Interviewer: How does a nanobody grip a helical surface where greasy side chains lie among charged ones? That is the problem posed by this USP8_dimer domain-containing protein from Panagrellus redivivus.

The target: MPLIKVCQSLDSLYNIAMAYLTEKDIEKAFGYFLRFVDAVVEQLPKHPNYSSITPEYNDKLCRRTIHAISTAEKLKTEIFKSYCS

The starting nanobody: QVQLQESGGGSVQAGGSLTLSCAASGYTEKIKIMGWFRQAPGKENEGVAAIFPGGPKITYADSVKGRFTISRDNAKDTVYLRMNSLKPEDTAIYYCASLQRDKKDGGLEFYWGQGTQVTVSS

Co-folded model of the target and the binder:
């Protein structure tokens, strides 16, 4: 798969997670944030053309990853409370 | 079992410095992200600094950029947060966090330390 298509898929995955967050579907938002993090951290660095990613796009991915982690942790707590109350 | 242990917290006057450390132990196939988050009284948890795998991918919160430095000792699975020019608004419980893959089911898991208090007095 071309790198441009991989990057487009990453943008879509993050946008889907944000859409579910806005709709307050916290379980789906949580799942999509984790899939985004996995794709950025585990899958993307294995791409043959990974070194062609611009510094600007890489910074965007890192900032989105930190946001996804922080948000996923908040959502995990909310999901846990929903099962315990 | 993955465990994260923070150390280096404490009290310091404004303008001072502290260095936090976080050691990861237990079974991990490969540590993917290590970083620091903090929670001040009455505020939400915020990401402070993180190191990503596969290169010098480091990100900082805007509020700490230029003052804090994150570094990693890959041989010991240890991450450090050197905090300089500390301000009272840096007062918080600082949590080390790690994203790692669970060998049993292959899923991604976030592991959090117990937290270490940093207090910056004016």
């Amino acid at each position: 798969m071309p790198l441009i298509k991989v990057c487009q898929s990453l943008d879509s995955l993050y946008n889907i997670a944000m859409a579910y967050l806005t709709e307050k579907d916290i379980e789906k938002a949580f799942g999509y944030f984790l899939r985004f993090v996995d794709a950025v951290v585990e899958q993307l660095p294995k791409h043959p053309n990974y070194s062609s990613i611009t510094p600007e796009y890489n910074d965007k991915l890192c900032r989105r990853t930190i946001h996804a982690i922080s948000t996923a942790e908040k959502l995990k707590t909310e999901i846990f409370k929903s099962y315990c109350s | 079992q993955v465990q994260l242990q923070e150390s280096g917290g404490g009290s310091v006057q404004a303008g001072g410095s502290l260095t936090l450390s976080c050691a990861a132990s237990g079974y991990t196939e490969k540590i993917k992200i290590m970083g620091w988050f903090r929670q001040a009284p009455g505020k939400e948890n915020e990401g402070v600094a993180a190191i990503f795998p596969g290169g010098p991918k480091i990100t900082y919160a805007d509020s700490v950029k230029g003052r804090f430095t994150i570094s990693r000792d890959n041989a010991k699975d240890t991450v450090y947060l050197r905090m300089n020019s500390l301000k009272p608004e840096d007062t918080a419980i600082y949590y080390c966090a790690s994203l790692q893959r669970d060998k049993k089911d292959g899923g991604l898991e976030f592991y959090w330390g117990q937290g270490t208090q940093v207090t910056v007095s004016s």

Designer: It has to cover the nonpolar patches while giving nearby charges partners or water. Every structure here, and every gain, loss or tie, is computed rather than measured. Numbering runs sequentially along each chain, not by an antibody scheme.

Interviewer: Does I33L, in the binder's CDR1, weaken binding?

Designer: No, it is predicted to strengthen it, and becomes the running best. Isoleucine touches target V41, whereas leucine, branching farther from the backbone, reaches target I69. Binder K65 also gains a salt bridge to target D59, though binder A50 and F52 lose contact with target I66.

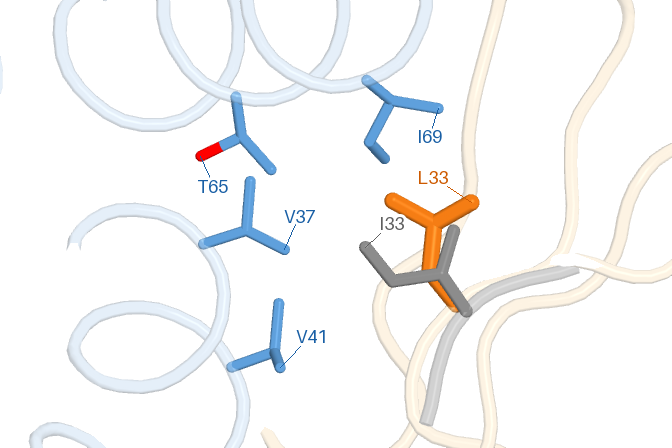
I33L near target V37, V41, T65 and I69, with the old side chain gray, the new orange and target residues blue. Throughout, dashed lines are the polar contacts of just the one model drawn; the discussion ignores those that don't recur across predictions.

Interviewer: What would you anticipate from T59I in CDR2 with F110Y in CDR3?

Designer: A predicted decline. In the running best, binder T59 rests on target C62 and I66, and binder F110 on target L34, I69 and E73. The variant cannot be placed reliably, so contacts don't reveal which replacement hurts.

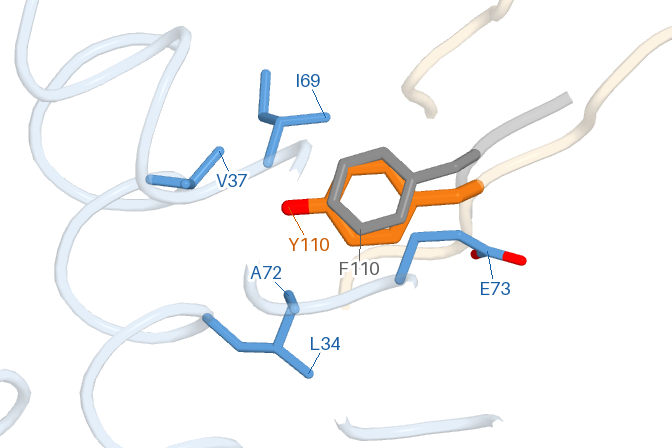
F110Y near target L34, I69 and E73.

Interviewer: Is K57Q with G107E likely to strengthen binding?

Designer: No, it is predicted to be neutral, so neither stays. In CDR2, glutamine keeps lysine's contacts with target N58 and C62 and adds a hydrogen bond to N58, perhaps merely replacing one to water. Binder position 107, in CDR3, has no lasting contact either way.

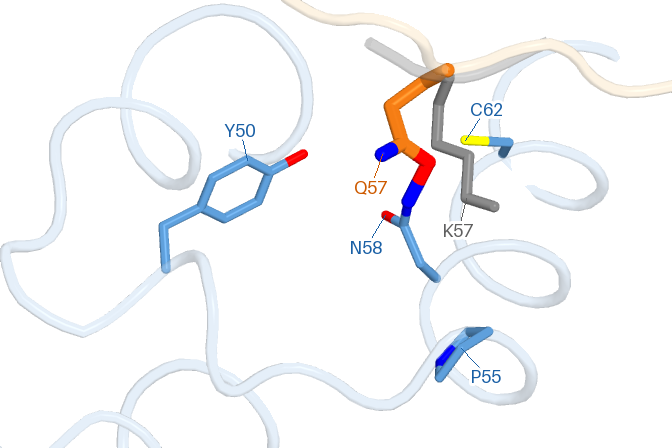
K57Q near target N58 and C62.

Interviewer: Do A50K and T59R, both in CDR2, weaken binding?

Designer: Yes, severely in the prediction, leaving no dependable pose. Binder A50 grazes target I66, and binder T59 lies against it. Two long, charged side chains probably suit that nonpolar spot poorly.

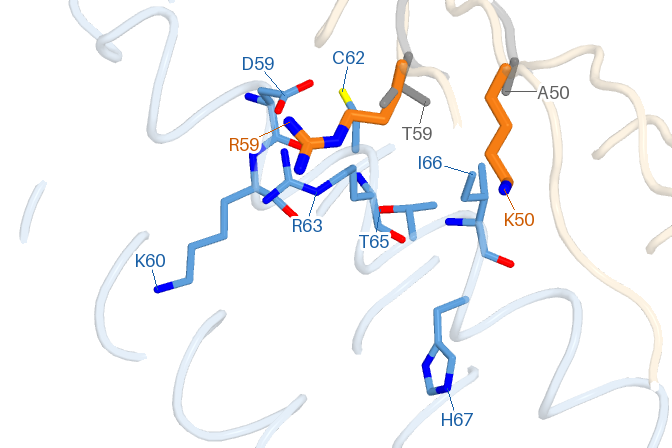
T59R and A50K laid onto the earlier design's pose, near target C62, R63 and I66.

Interviewer: If you tried G55L with L108T, what would you expect?

Designer: A large predicted improvement, and both join the running best. Where glycine has no stable contact, CDR2's L55 covers target P45 and Y50 and makes a backbone hydrogen bond to Y50. In CDR3, T108 only grazes target D38, giving up leucine's packing on target V37 and D38. The new CDR2 patch plausibly outweighs that loss, but other contacts shift too, and neither replacement is isolated.

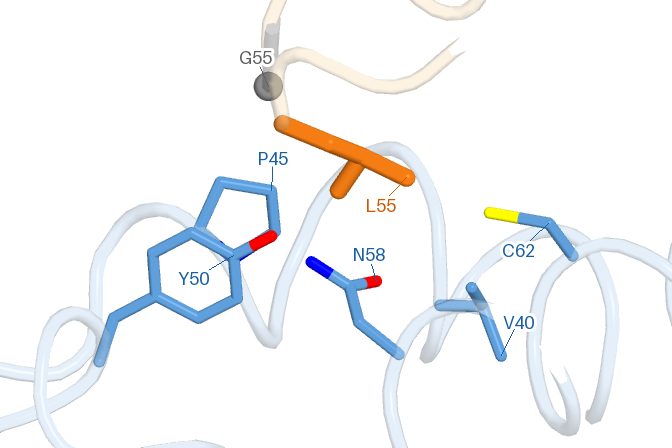
G55L near target P45 and Y50.

Interviewer: Are L55H and F110L likely to strengthen binding?

Designer: No, they are predicted to weaken it greatly. Histidine keeps target Y50 but loses target P45 and the backbone hydrogen bond, so a polar ring may fit less well there. Binder L110 touches target I69 as phenylalanine does. Elsewhere, binder R101 loses its salt bridge to target E42.

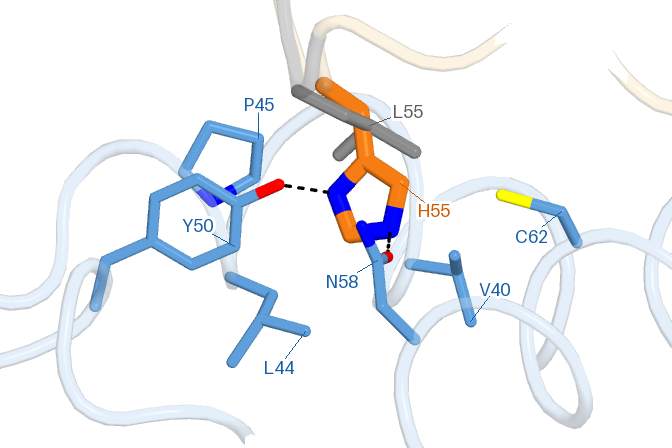
L55H near target L44, P45 and Y50.

Interviewer: Does F52S, in CDR2, weaken binding?

Designer: Yes, the predicted loss is large. Phenylalanine spans target V41, C62, T65 and I66, while the serine variant has no trustworthy placement. A small polar group presumably cannot fill the space the ring leaves.

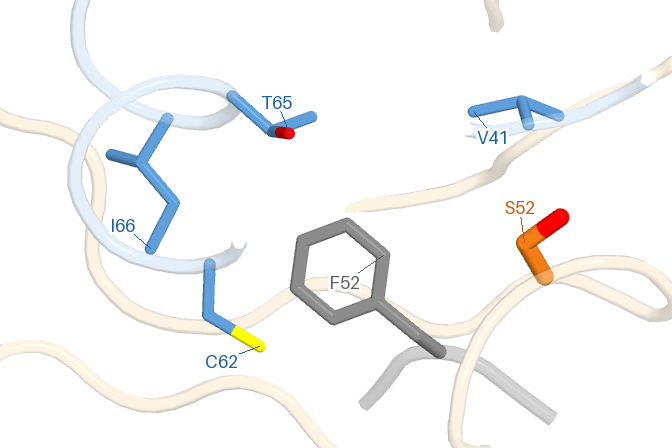
F52S near target V41, C62, T65 and I66.

Interviewer: What would you anticipate from F110Y alone?

Designer: A predicted improvement, and it is carried forward. Tyrosine keeps target I69 and adds target L34, while binder K32 gains a salt bridge to target D38. This casts suspicion on T59I in the earlier pairing, although the surrounding design has since changed.

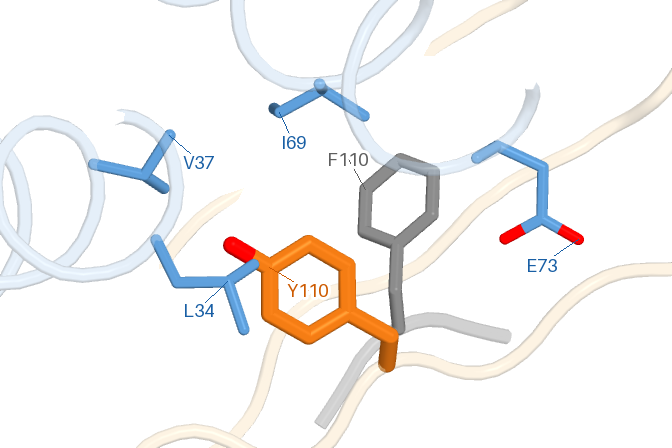
F110Y near target L34, V37 and I69.

Interviewer: Is a round combining A50T, F52T, L99H and R101D likely to strengthen binding?

Designer: No, predicted binding is far weaker, with no reliable pose. The F52 ring is gone, CDR3's L99 on target I69 turns polar, and an acid replaces the arginine paired with target E42. Any of these could hurt.

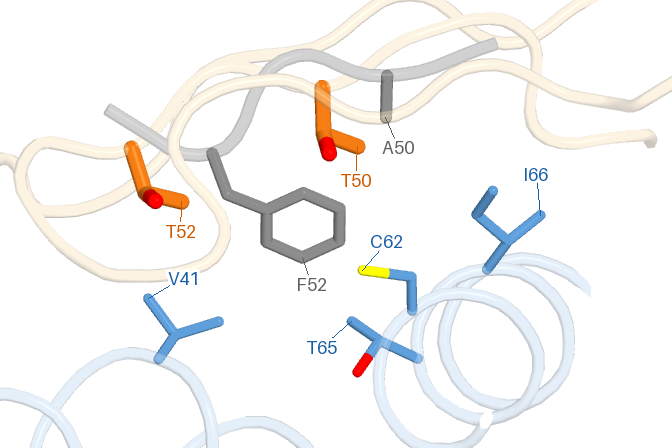
F52T and A50T near target V41, C62 and I66.

Interviewer: Do F52L, L55Y, L99I and R101M together weaken binding?

Designer: Yes, greatly, by the prediction. Binder L52 keeps target C62 and T65 but loses V41 and I66, and binder Y55 loses leucine's hold on target P45 and Y50. Binder I99 still meets target I69, while methionine touches target E42 without arginine's salt bridge. Nonpolar bulk apparently needs the matching shape too.

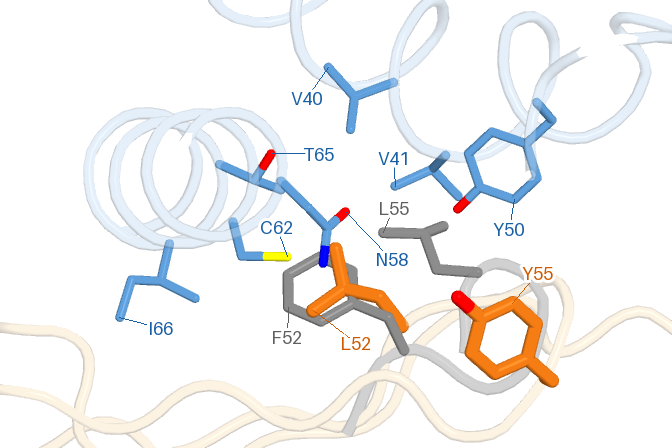
F52L and L55Y near target V41, Y50, C62 and T65.

Interviewer: And what would you expect from F52L by itself?

Designer: A steep predicted decline, with no convincing pose. This round isolates the position: even hydrophobic leucine seems unable to replace the broad ring lying between target V41 and I66.

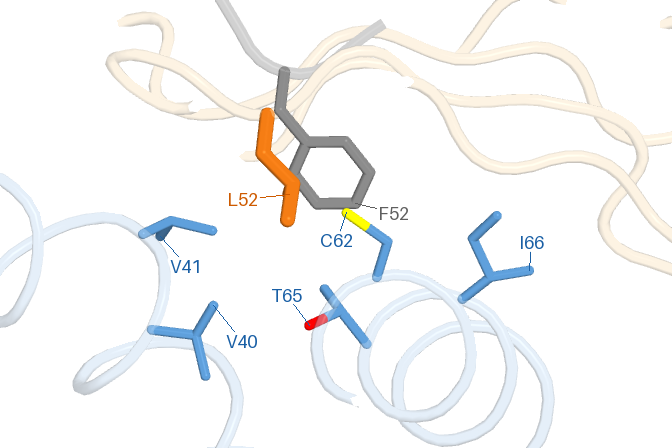
F52L near target V41, C62, T65 and I66.

Interviewer: Are K32R, L99R, T108Y and Y110F likely to strengthen binding?

Designer: No, they are expected to weaken it sharply, and the variant's placement is uncertain. In the running best, binder K32 pairs with target D38 and E42, binder T108 hydrogen-bonds to D38, and binder L99 and Y110 cover target I69. A charge beside I69 is one suspect among several.

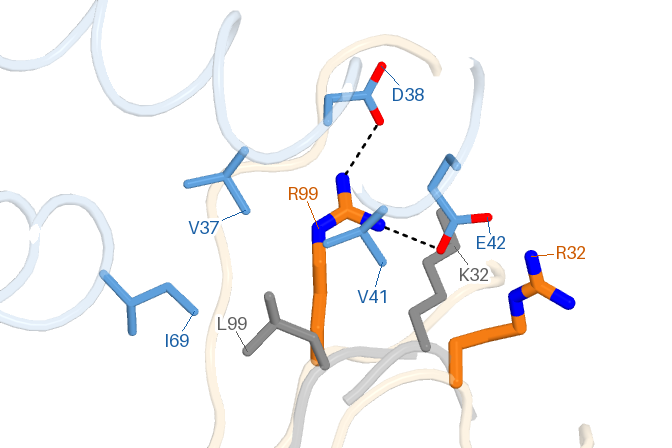
K32R and L99R near target D38, E42 and I69.

Interviewer: Does K32R alone, in CDR1, weaken binding?

Designer: No, modelled binding looks unaffected, and the running best stands. Arginine keeps the packing on target V41 and the salt bridge to target E42. Lysine's other bridge, to target D38, disappears at little apparent cost.

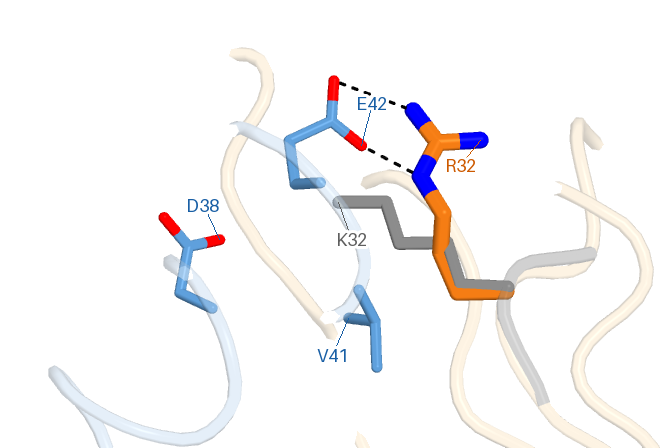
K32R near target D38, V41 and E42.

Interviewer: If you tried R101G, what would you anticipate?

Designer: Essentially no predicted change, so it is not kept. Arginine pairs with target E42 but also sits near the positive target K46, while glycine contacts neither. Losing an attraction and a repulsion together may roughly cancel.

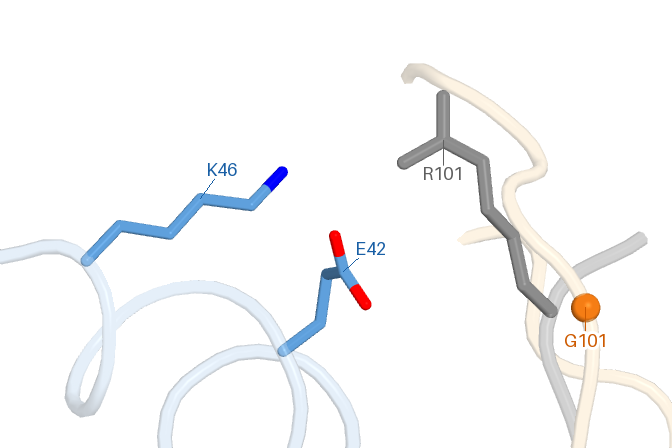
R101G near target E42 and K46.

Interviewer: Are K32R, P56R, R101K and T108L likely to strengthen binding?

Designer: Yes, that is the prediction, and all four enter the running best. Binder L108 trades threonine's hydrogen bond for packing against target V37, D38 and V41. Binder R32 and K101 keep salt bridges to target E42, and CDR2's R56 brushes target Y50, where proline has no steady contact. Binder L55 also reaches target L44. Added nonpolar packing may explain the gain, but no single replacement can take the credit.

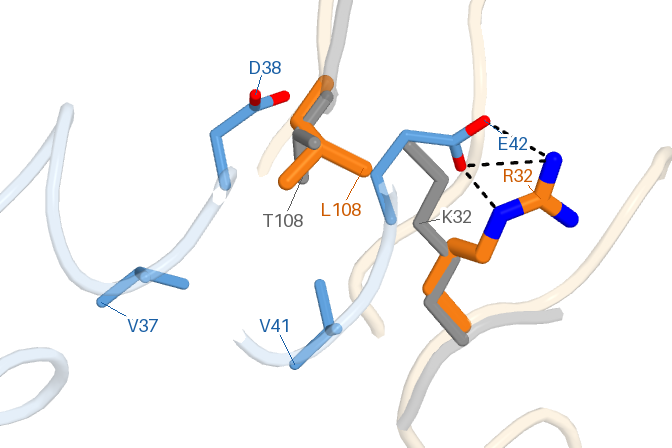
K32R and T108L near target V37, D38, V41 and E42.

Interviewer: Do F52Y and Y110F weaken binding?

Designer: Yes, the computed drop is large. Binder Y52 gains a hydrogen bond to the backbone of target C62 but loses target I66, as does binder T59. Binder F110 still touches target L34 and I69, though it reverses an earlier gain. The new hydroxyl may disturb CDR2's fit, but both replacements could contribute.

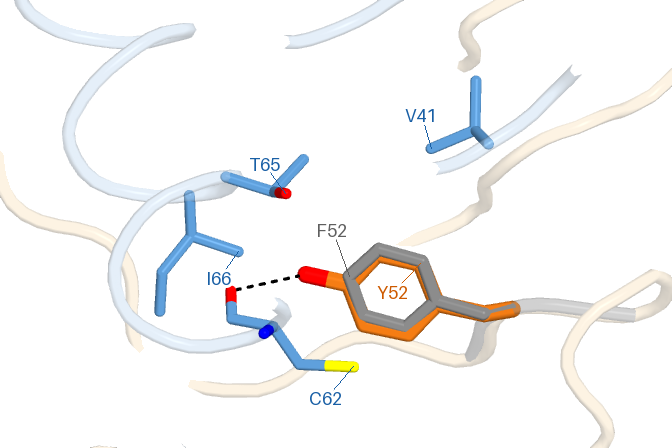
F52Y near target V41, C62, T65 and I66.

Interviewer: Which design comes out best overall?

Designer: The one carrying K32R, I33L, G55L, P56R, R101K and F110Y, with position 108 back at leucine. It is predicted to bind far better than the start, with a confidently modelled interface.

Its sequence: QVQLQESGGGSVQAGGSLTLSCAASGYTEKIRLMGWFRQAPGKENEGVAAIFPGLRKITYADSVKGRFTISRDNAKDTVYLRMNSLKPEDTAIYYCASLQKDKKDGGLEYYWGQGTQVTVSS

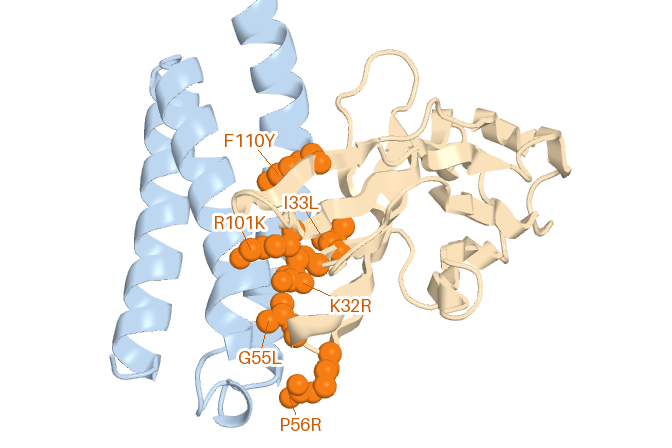
The whole final complex, target pale blue and binder pale orange, with side chains that differ from the start as orange spheres.

Interviewer: So what does this target want from a binder?

Designer: The predictions favor closely fitted nonpolar contacts. In CDR2, that means phenylalanine at 52 across target V41, C62, T65 and I66, and leucine at 55 against target L44, P45 and Y50. Around target I69 they favor binder L33 and Y110, alongside L99, while binder L108 covers target V37 and V41.

Polar contacts surround these patches. Lysine or arginine at binder position 32 pairs with target E42, whereas the charge at binder position 101 looks dispensable. The framework's E44 and W112 meet target K74 and E73 respectively, though their importance is untested.

The predictions argue against shrinking binder F52. Less certainly, since the evidence comes from combined replacements, they also disfavor tyrosine at 52, histidine or tyrosine at 55, and long charged side chains at 50, 59 or 99, beside the target's nonpolar I66 and I69.